Client: What is the target, and where does the binder sit?

Consultant: It is a STAS/SEC14 domain-containing protein from Persicobacteraceae, possibly a single domain of it. The site is a largely hydrophobic surface of helices, strands and loops, which our nanobody engages mainly through CDR3. Every structure and binding effect discussed here is computed, not measured.

Client: Here is the target: MTITHENEYVEVGYENDYAIIRYKKFCPDKEDREAMLALVDLVKEKRFFKHMANPSLMGVAPLETQKWVAEEIMPSLVRAAGREYFAGTVLGQEAFAAFAVKNMVSNINEEMLKVHFFDSEEKSLEWLAQQN

And the starting nanobody: QVQLVESGGGLVQPGGSLRLSCAASGSTFGLAVMGWYRQAPGEQRESVASMSKGGSTDYADSVKGRFTISRDNAKNTVALQMNSLKPEDTAVYYCHALRLLFQYNDLYWGQGTQVTVSS

Predicted structure:
Amino acid sequence: MTITHENEYVEVGYENDYAIIRYKKFCPDKEDREAMLALVDLVKEKRFFKHMANPSLMGVAPLETQKWVAEEIMPSLVRAAGREYFAGTVLGQEAFAAFAVKNMVSNINEEMLKVHFFDSEEKSLEWLAQQN
Amino acid sequence: QVQLVESGGGLVQPGGSLRLSCAASGSTFGLAVMGWYRQAPGEQRESVASMSKGGSTDYADSVKGRFTISRDNAKNTVALQMNSLKPEDTAVYYCHALRLLFQYNDLYWGQGTQVTVSS
């Protein structure tokens, strides 16, 4: 992994043809927002169209940040890639167990952004490798 | 940020029915999954039934055909109709909800409601 942005709480970088954002522990709001912007910048610079996110350790983000990500960051990723965008998201064991209703859930209205959920980074990366 | 309040628990005879209800309040947007777990004394908490916002369901094998989960997305409520109750269904039943928005995933639990199936 080539790291392009990092702080105590979160790292942003890339491997091969995908970006990576990985939370190391509970992440305060300011550092989370900075990492989101760094992810968009990386995707734009490299012209990536896929990323893996591992937020399993980040804790609960403020509702305003979640809305801002949905309204600003998610559309910015699609625009930066210039095409259909894929996000593989790792859930913690408890959240994944609750999610395992056996259906992929789209939590966005952006039809060009596909978000899939996994219980490990390995499974997320296997899925991303199949996205062209 | 989300409060879950269960109701409908109680004491019932074997073969009887109960309906559990759970209302979510507070910052309730984005609740992708709502459902029920239960815990009997000395046991691990186990999933009973869950329902996605899109209507997909999952049931524990031990309750299939007897329990039915339903959900009102507009009111952020989930209900569990429990029929043909058995003594082994005796447990504290917990409502749970998962907010899932992009990479954000927040898991919430209610305080629980007691269900006792006994003669």

Numbering runs sequentially along each chain, with no antibody scheme. Each step is compared with the parent, the best design so far. What does Tyr104Phe do, in the binder's CDR3?

Consultant: It underperforms in silico. Tyr104 hydrogen-bonds to target Asp32 and nestles against Met58, Ala61, Gln66 and Val69. Phenylalanine keeps the ring but lacks the hydroxyl, and the variant cannot be placed reliably, suggesting that the hydrogen bond matters.

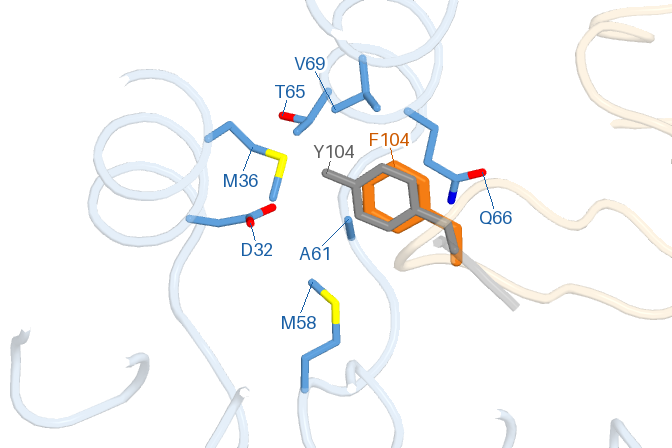
Tyr104Phe near target Asp32, Met58 and Val69, with the old side chain gray, the new one orange and target residues blue. Only one of the repeated predictions is pictured each time, with dashes for its possible hydrogen bonds; the text follows the consensus of the predictions, so the two can differ.

Client: And Tyr104Glu?

Consultant: That is far less likely to bind, by the model, and yields no dependable pose. Glutamate removes the ring and would bring a negative charge toward target Asp32, both plausible penalties.

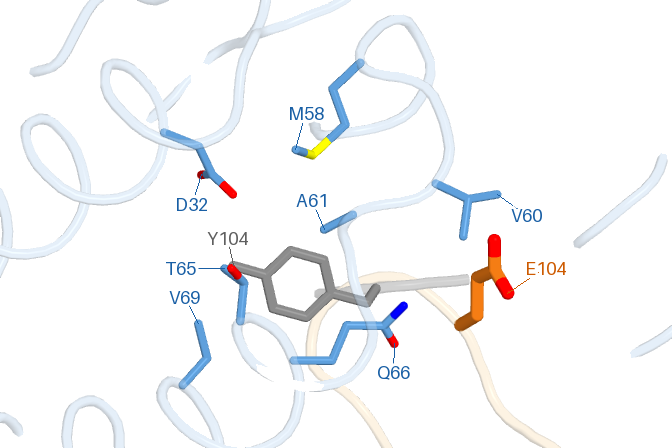
Tyr104Glu with target Asp32, Met58 and Gln66.

Client: What about Gln103His, next door?

Consultant: It is predicted to bind more tightly and becomes the parent. Histidine keeps glutamine's hydrogen bond to target Tyr23 and its contacts with Met36 and Pro55, and also reaches Ala53. A flat, polar ring probably fills this space better while still supplying a hydrogen-bonding partner.

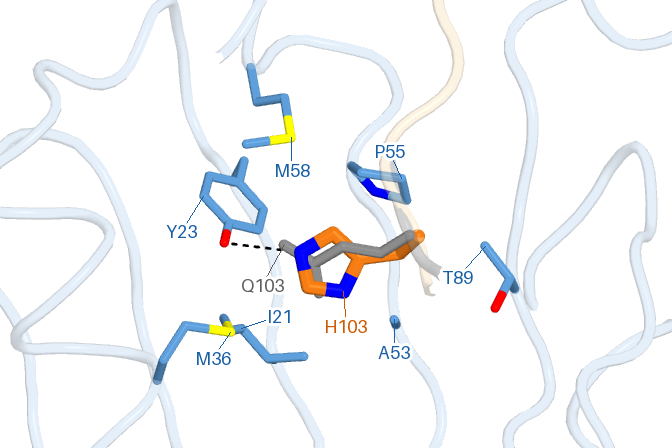
Gln103His among target Tyr23, Met36, Ala53 and Pro55.

Client: How does Phe102Leu fare?

Consultant: It performs about the same in silico, so the parent stays. Leucine retains the ring's contacts with target Val69, Met74 and Leu77 but loses His51. Elsewhere, binder Phe29 gains target Gln66, binder Ser52 gains target Met104, and binder Leu98 loses target Ala98. This pocket seems to need hydrophobic bulk more than aromaticity.

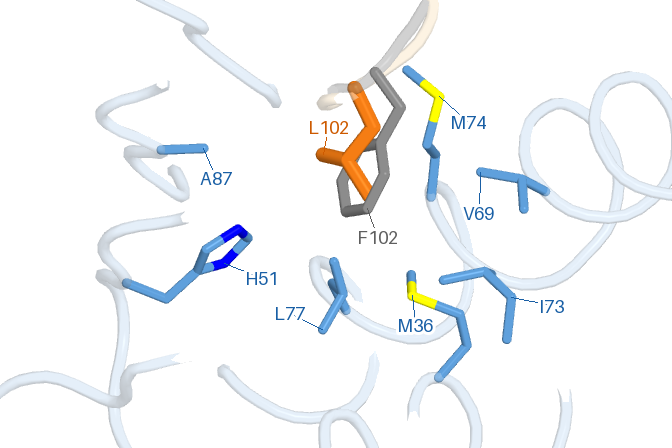
Phe102Leu with target His51, Val69, Met74 and Leu77.

Client: What does Tyr104Phe do with His103 in place?

Consultant: The model makes it much less likely to bind. The parent's tyrosine still hydrogen-bonds to target Asp32, and without the hydroxyl the pose is again uncertain. His103 apparently cannot compensate.

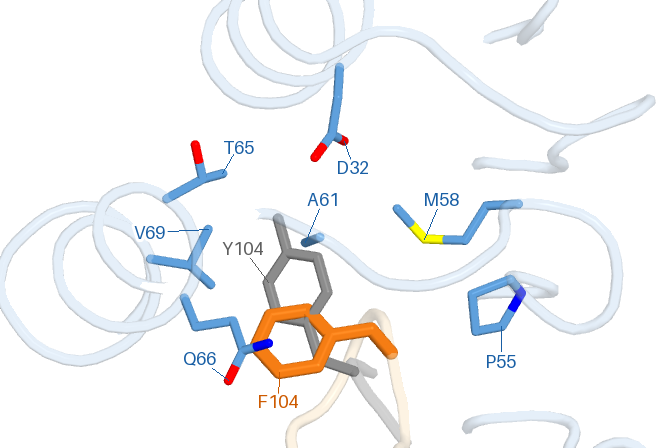
Tyr104Phe beside target Asp32, Met58 and Gln66.

Client: And Leu100Asp?

Consultant: It underperforms badly in silico, with no trustworthy placement. Binder Leu100 lies against target Leu91, Phe99 and Phe117. A short, charged aspartate there would probably give up water without finding a polar partner.

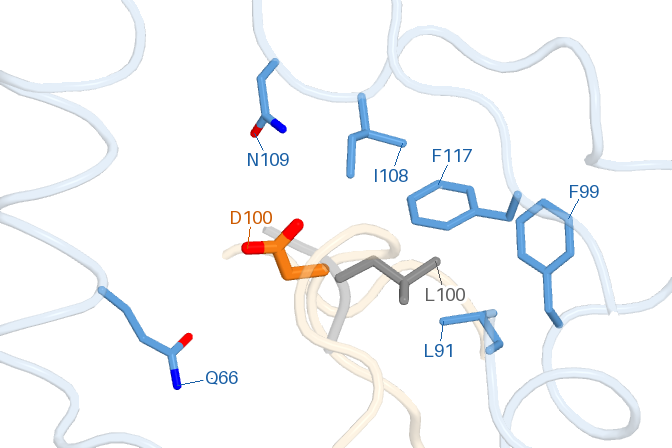
Leu100Asp, laid onto the parent's pose, with target Leu91, Phe99 and Phe117.

Client: What happens with Arg99Leu?

Consultant: Predicted binding is weaker. The arginine only grazes target Leu63 and Gln66, whereas leucine meets Val60 and the pose moves. Binder Phe29, Val33 and His96 gain target Ala70, Met104 and Phe99, respectively, while binder Leu98, Leu100 and Phe102 lose target Ala98, Phe99 and His51. Disturbing those CDR3 contacts may cost more than the new ones repay.

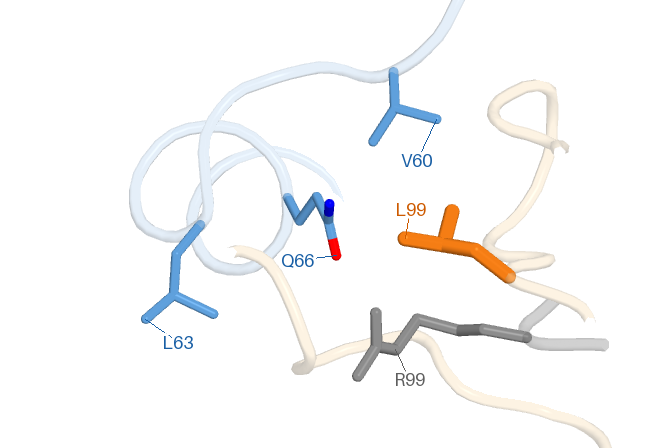
Arg99Leu with target Val60, Leu63 and Gln66.

Client: How about Tyr104Asp?

Consultant: It is predicted to bind far more weakly, and no reliable pose emerges. Aspartate is probably too short to replace the ring against target Met58 and Val69, and it shares Asp32's charge.

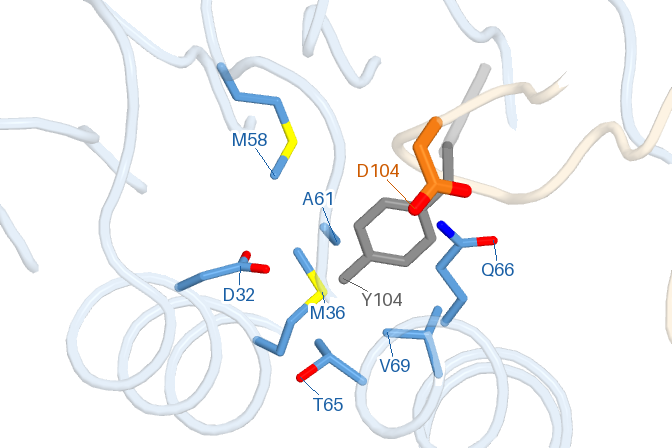
Tyr104Asp near target Asp32, Met58 and Val69.

Client: And Leu107Glu?

Consultant: By the model, binding becomes much less likely. Binder Leu107, late in CDR3, rests against target Glu94. The variant's placement is uncertain, but swapping a nonpolar contact for an acid beside another acid is a plausible cause.

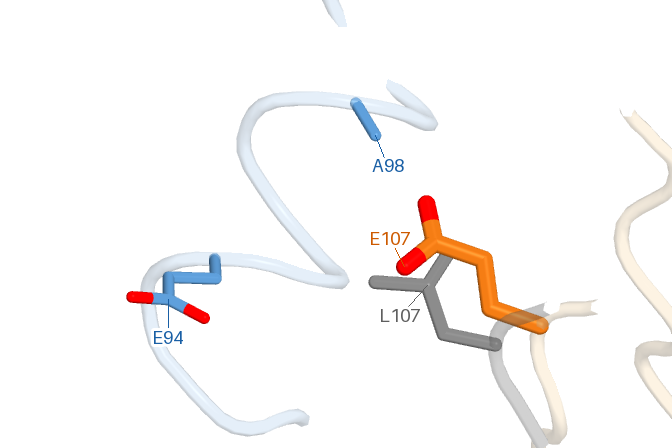
Leu107Glu with target Glu94 and Ala98.

Client: What about the opposite charge, Leu107Lys?

Consultant: It underperforms the parent in silico. Lysine forms no salt bridge with target Glu94 and merely brushes Ala95, while binder Phe29 and Leu98 lose target Leu63 and Ala98. Since either charge does worse, leucine's nonpolar shape is probably what suits this spot.

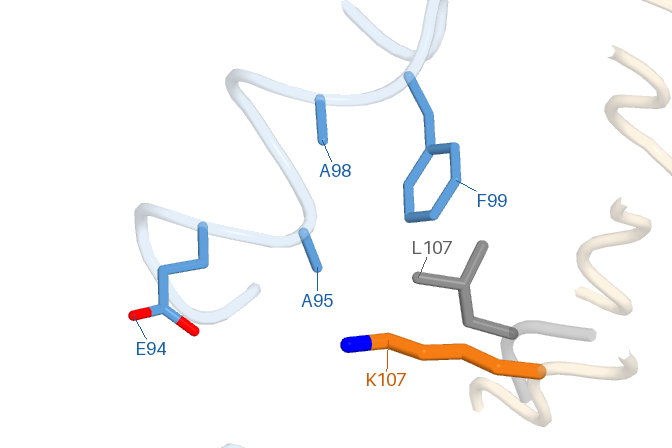
Leu107Lys with target Glu94, Ala95 and Ala98.

Client: What does Arg99Tyr give?

Consultant: Much weaker predicted binding, without a credible pose. Arginine's faint contacts with target Leu63 and Gln66 don't explain that. Both leucine and tyrosine sacrifice its charge and flexibility, which may support the loop's fit.

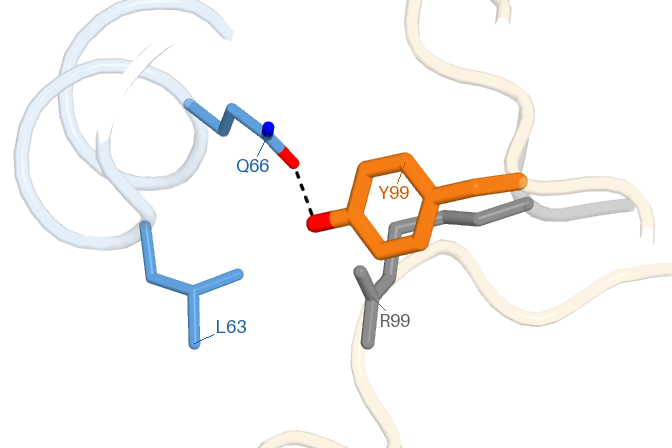
Arg99Tyr beside target Leu63 and Gln66.

Client: And Asp106Phe?

Consultant: Predicted binding is essentially unchanged, and the parent stays. Aspartate's hydrogen bond to target Gln66 gives way to a ring contact with Val60. Binder Val33 gains target Val105, and binder Ser50 and Ser56 reach target Met104. However, binder Leu101 loses target Ala70, and His103 loses Tyr23, hydrogen bond included. The gains and losses seem to cancel.

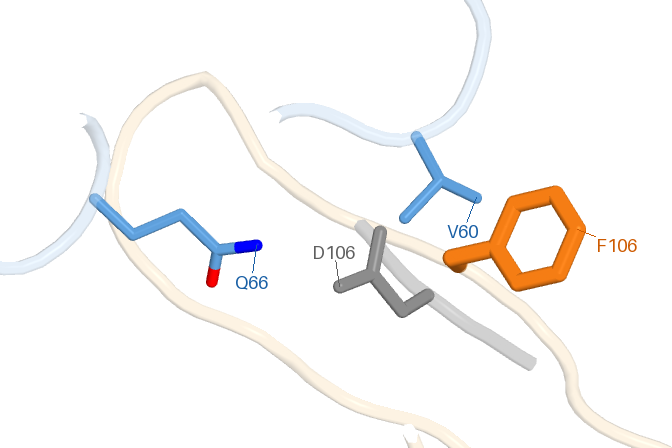
Asp106Phe with target Val60 and Gln66.

Client: How does Leu98Ile compare?

Consultant: It is about as likely to bind, by the model, and is not kept. Leucine touches target Ala98 and Phe99, while isoleucine, branched nearer the backbone, holds no consistent contact. Those leucine contacts therefore appear to contribute little.

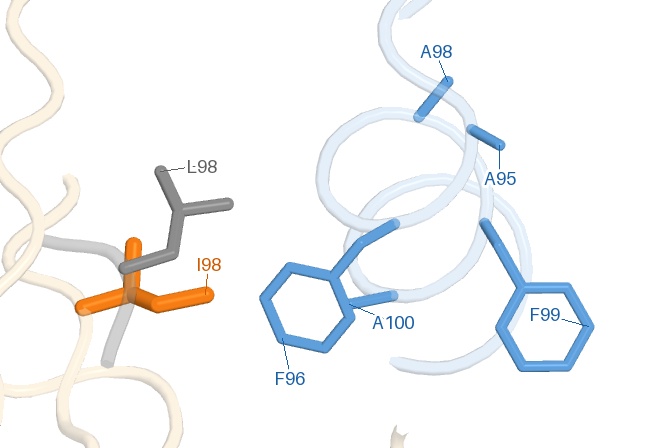
Leu98Ile near target Ala95, Ala98 and Phe99.

Client: What about Leu101Val?

Consultant: It outperforms the parent in silico and takes its place. The smaller side chain keeps target Gln66 but gives up Ala70, and binder Leu100 loses target Leu91. In CDR2, Ser52 gains target Met104, and Asp58 gains target Val101 and Lys102. Less bulk may let the nanobody settle CDR2 against the target, though the local contacts alone don't explain the gain.

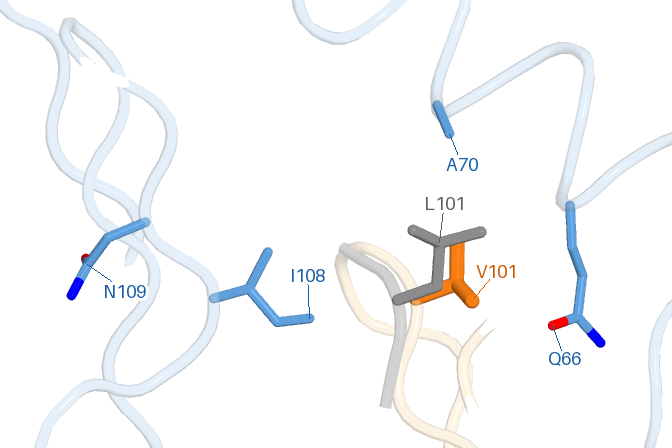
Leu101Val with target Gln66, Ala70 and Ile108.

Client: And Tyr104Asn?

Consultant: It is predicted to bind much more weakly, with no dependable placement. Asparagine can donate a hydrogen bond but probably lacks the reach for target Asp32 and the surface to cover Met58, Ala61 and Val69. Polarity alone seems insufficient.

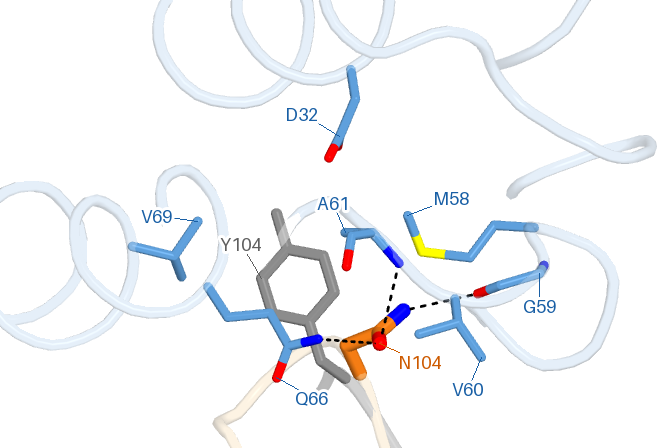
Tyr104Asn among target Asp32, Met58, Ala61 and Val69.

Client: Which design is best overall?

Consultant: The one carrying Leu101Val/Gln103His. It far outperforms the start in silico, although its predicted interface is only moderately confident. Its sequence is: QVQLVESGGGLVQPGGSLRLSCAASGSTFGLAVMGWYRQAPGEQRESVASMSKGGSTDYADSVKGRFTISRDNAKNTVALQMNSLKPEDTAVYYCHALRLVFHYNDLYWGQGTQVTVSS

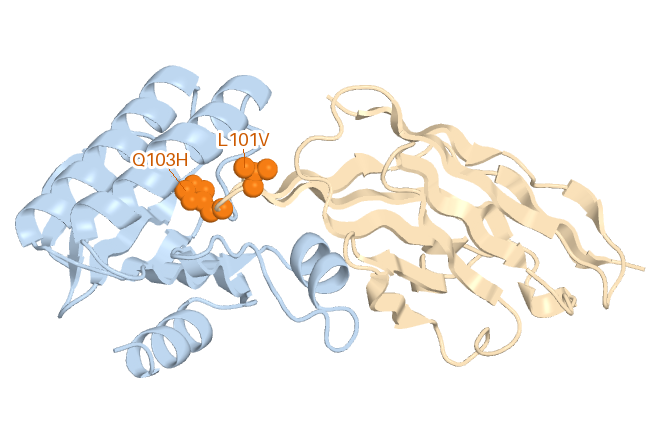
The whole final complex, with the target pale blue, the binder pale orange and the Leu101Val/Gln103His side chains as orange spheres.

Client: So what does this target want from a binder?

Consultant: The predictions favor an interface carried by CDR3. Binder position 104 wants tyrosine, with its hydroxyl on target Asp32 and its ring against Met58, Ala61 and Val69. Histidine at 103 keeps the hydrogen bond to target Tyr23 while filling space near Ala53. Hydrophobic side chains suit 100, facing target Phe99 and Phe117, and 102, where phenylalanine or leucine meets target Val69, Met74 and Leu77. Valine is preferred to leucine at 101, and Arg99 and Leu107 are best retained. Positions 98 and 106 tolerate the replacements tried.

The predictions argue against an acid at 100, either charge at 107, leucine or tyrosine at 99, and giving up either the ring or the hydroxyl at 104.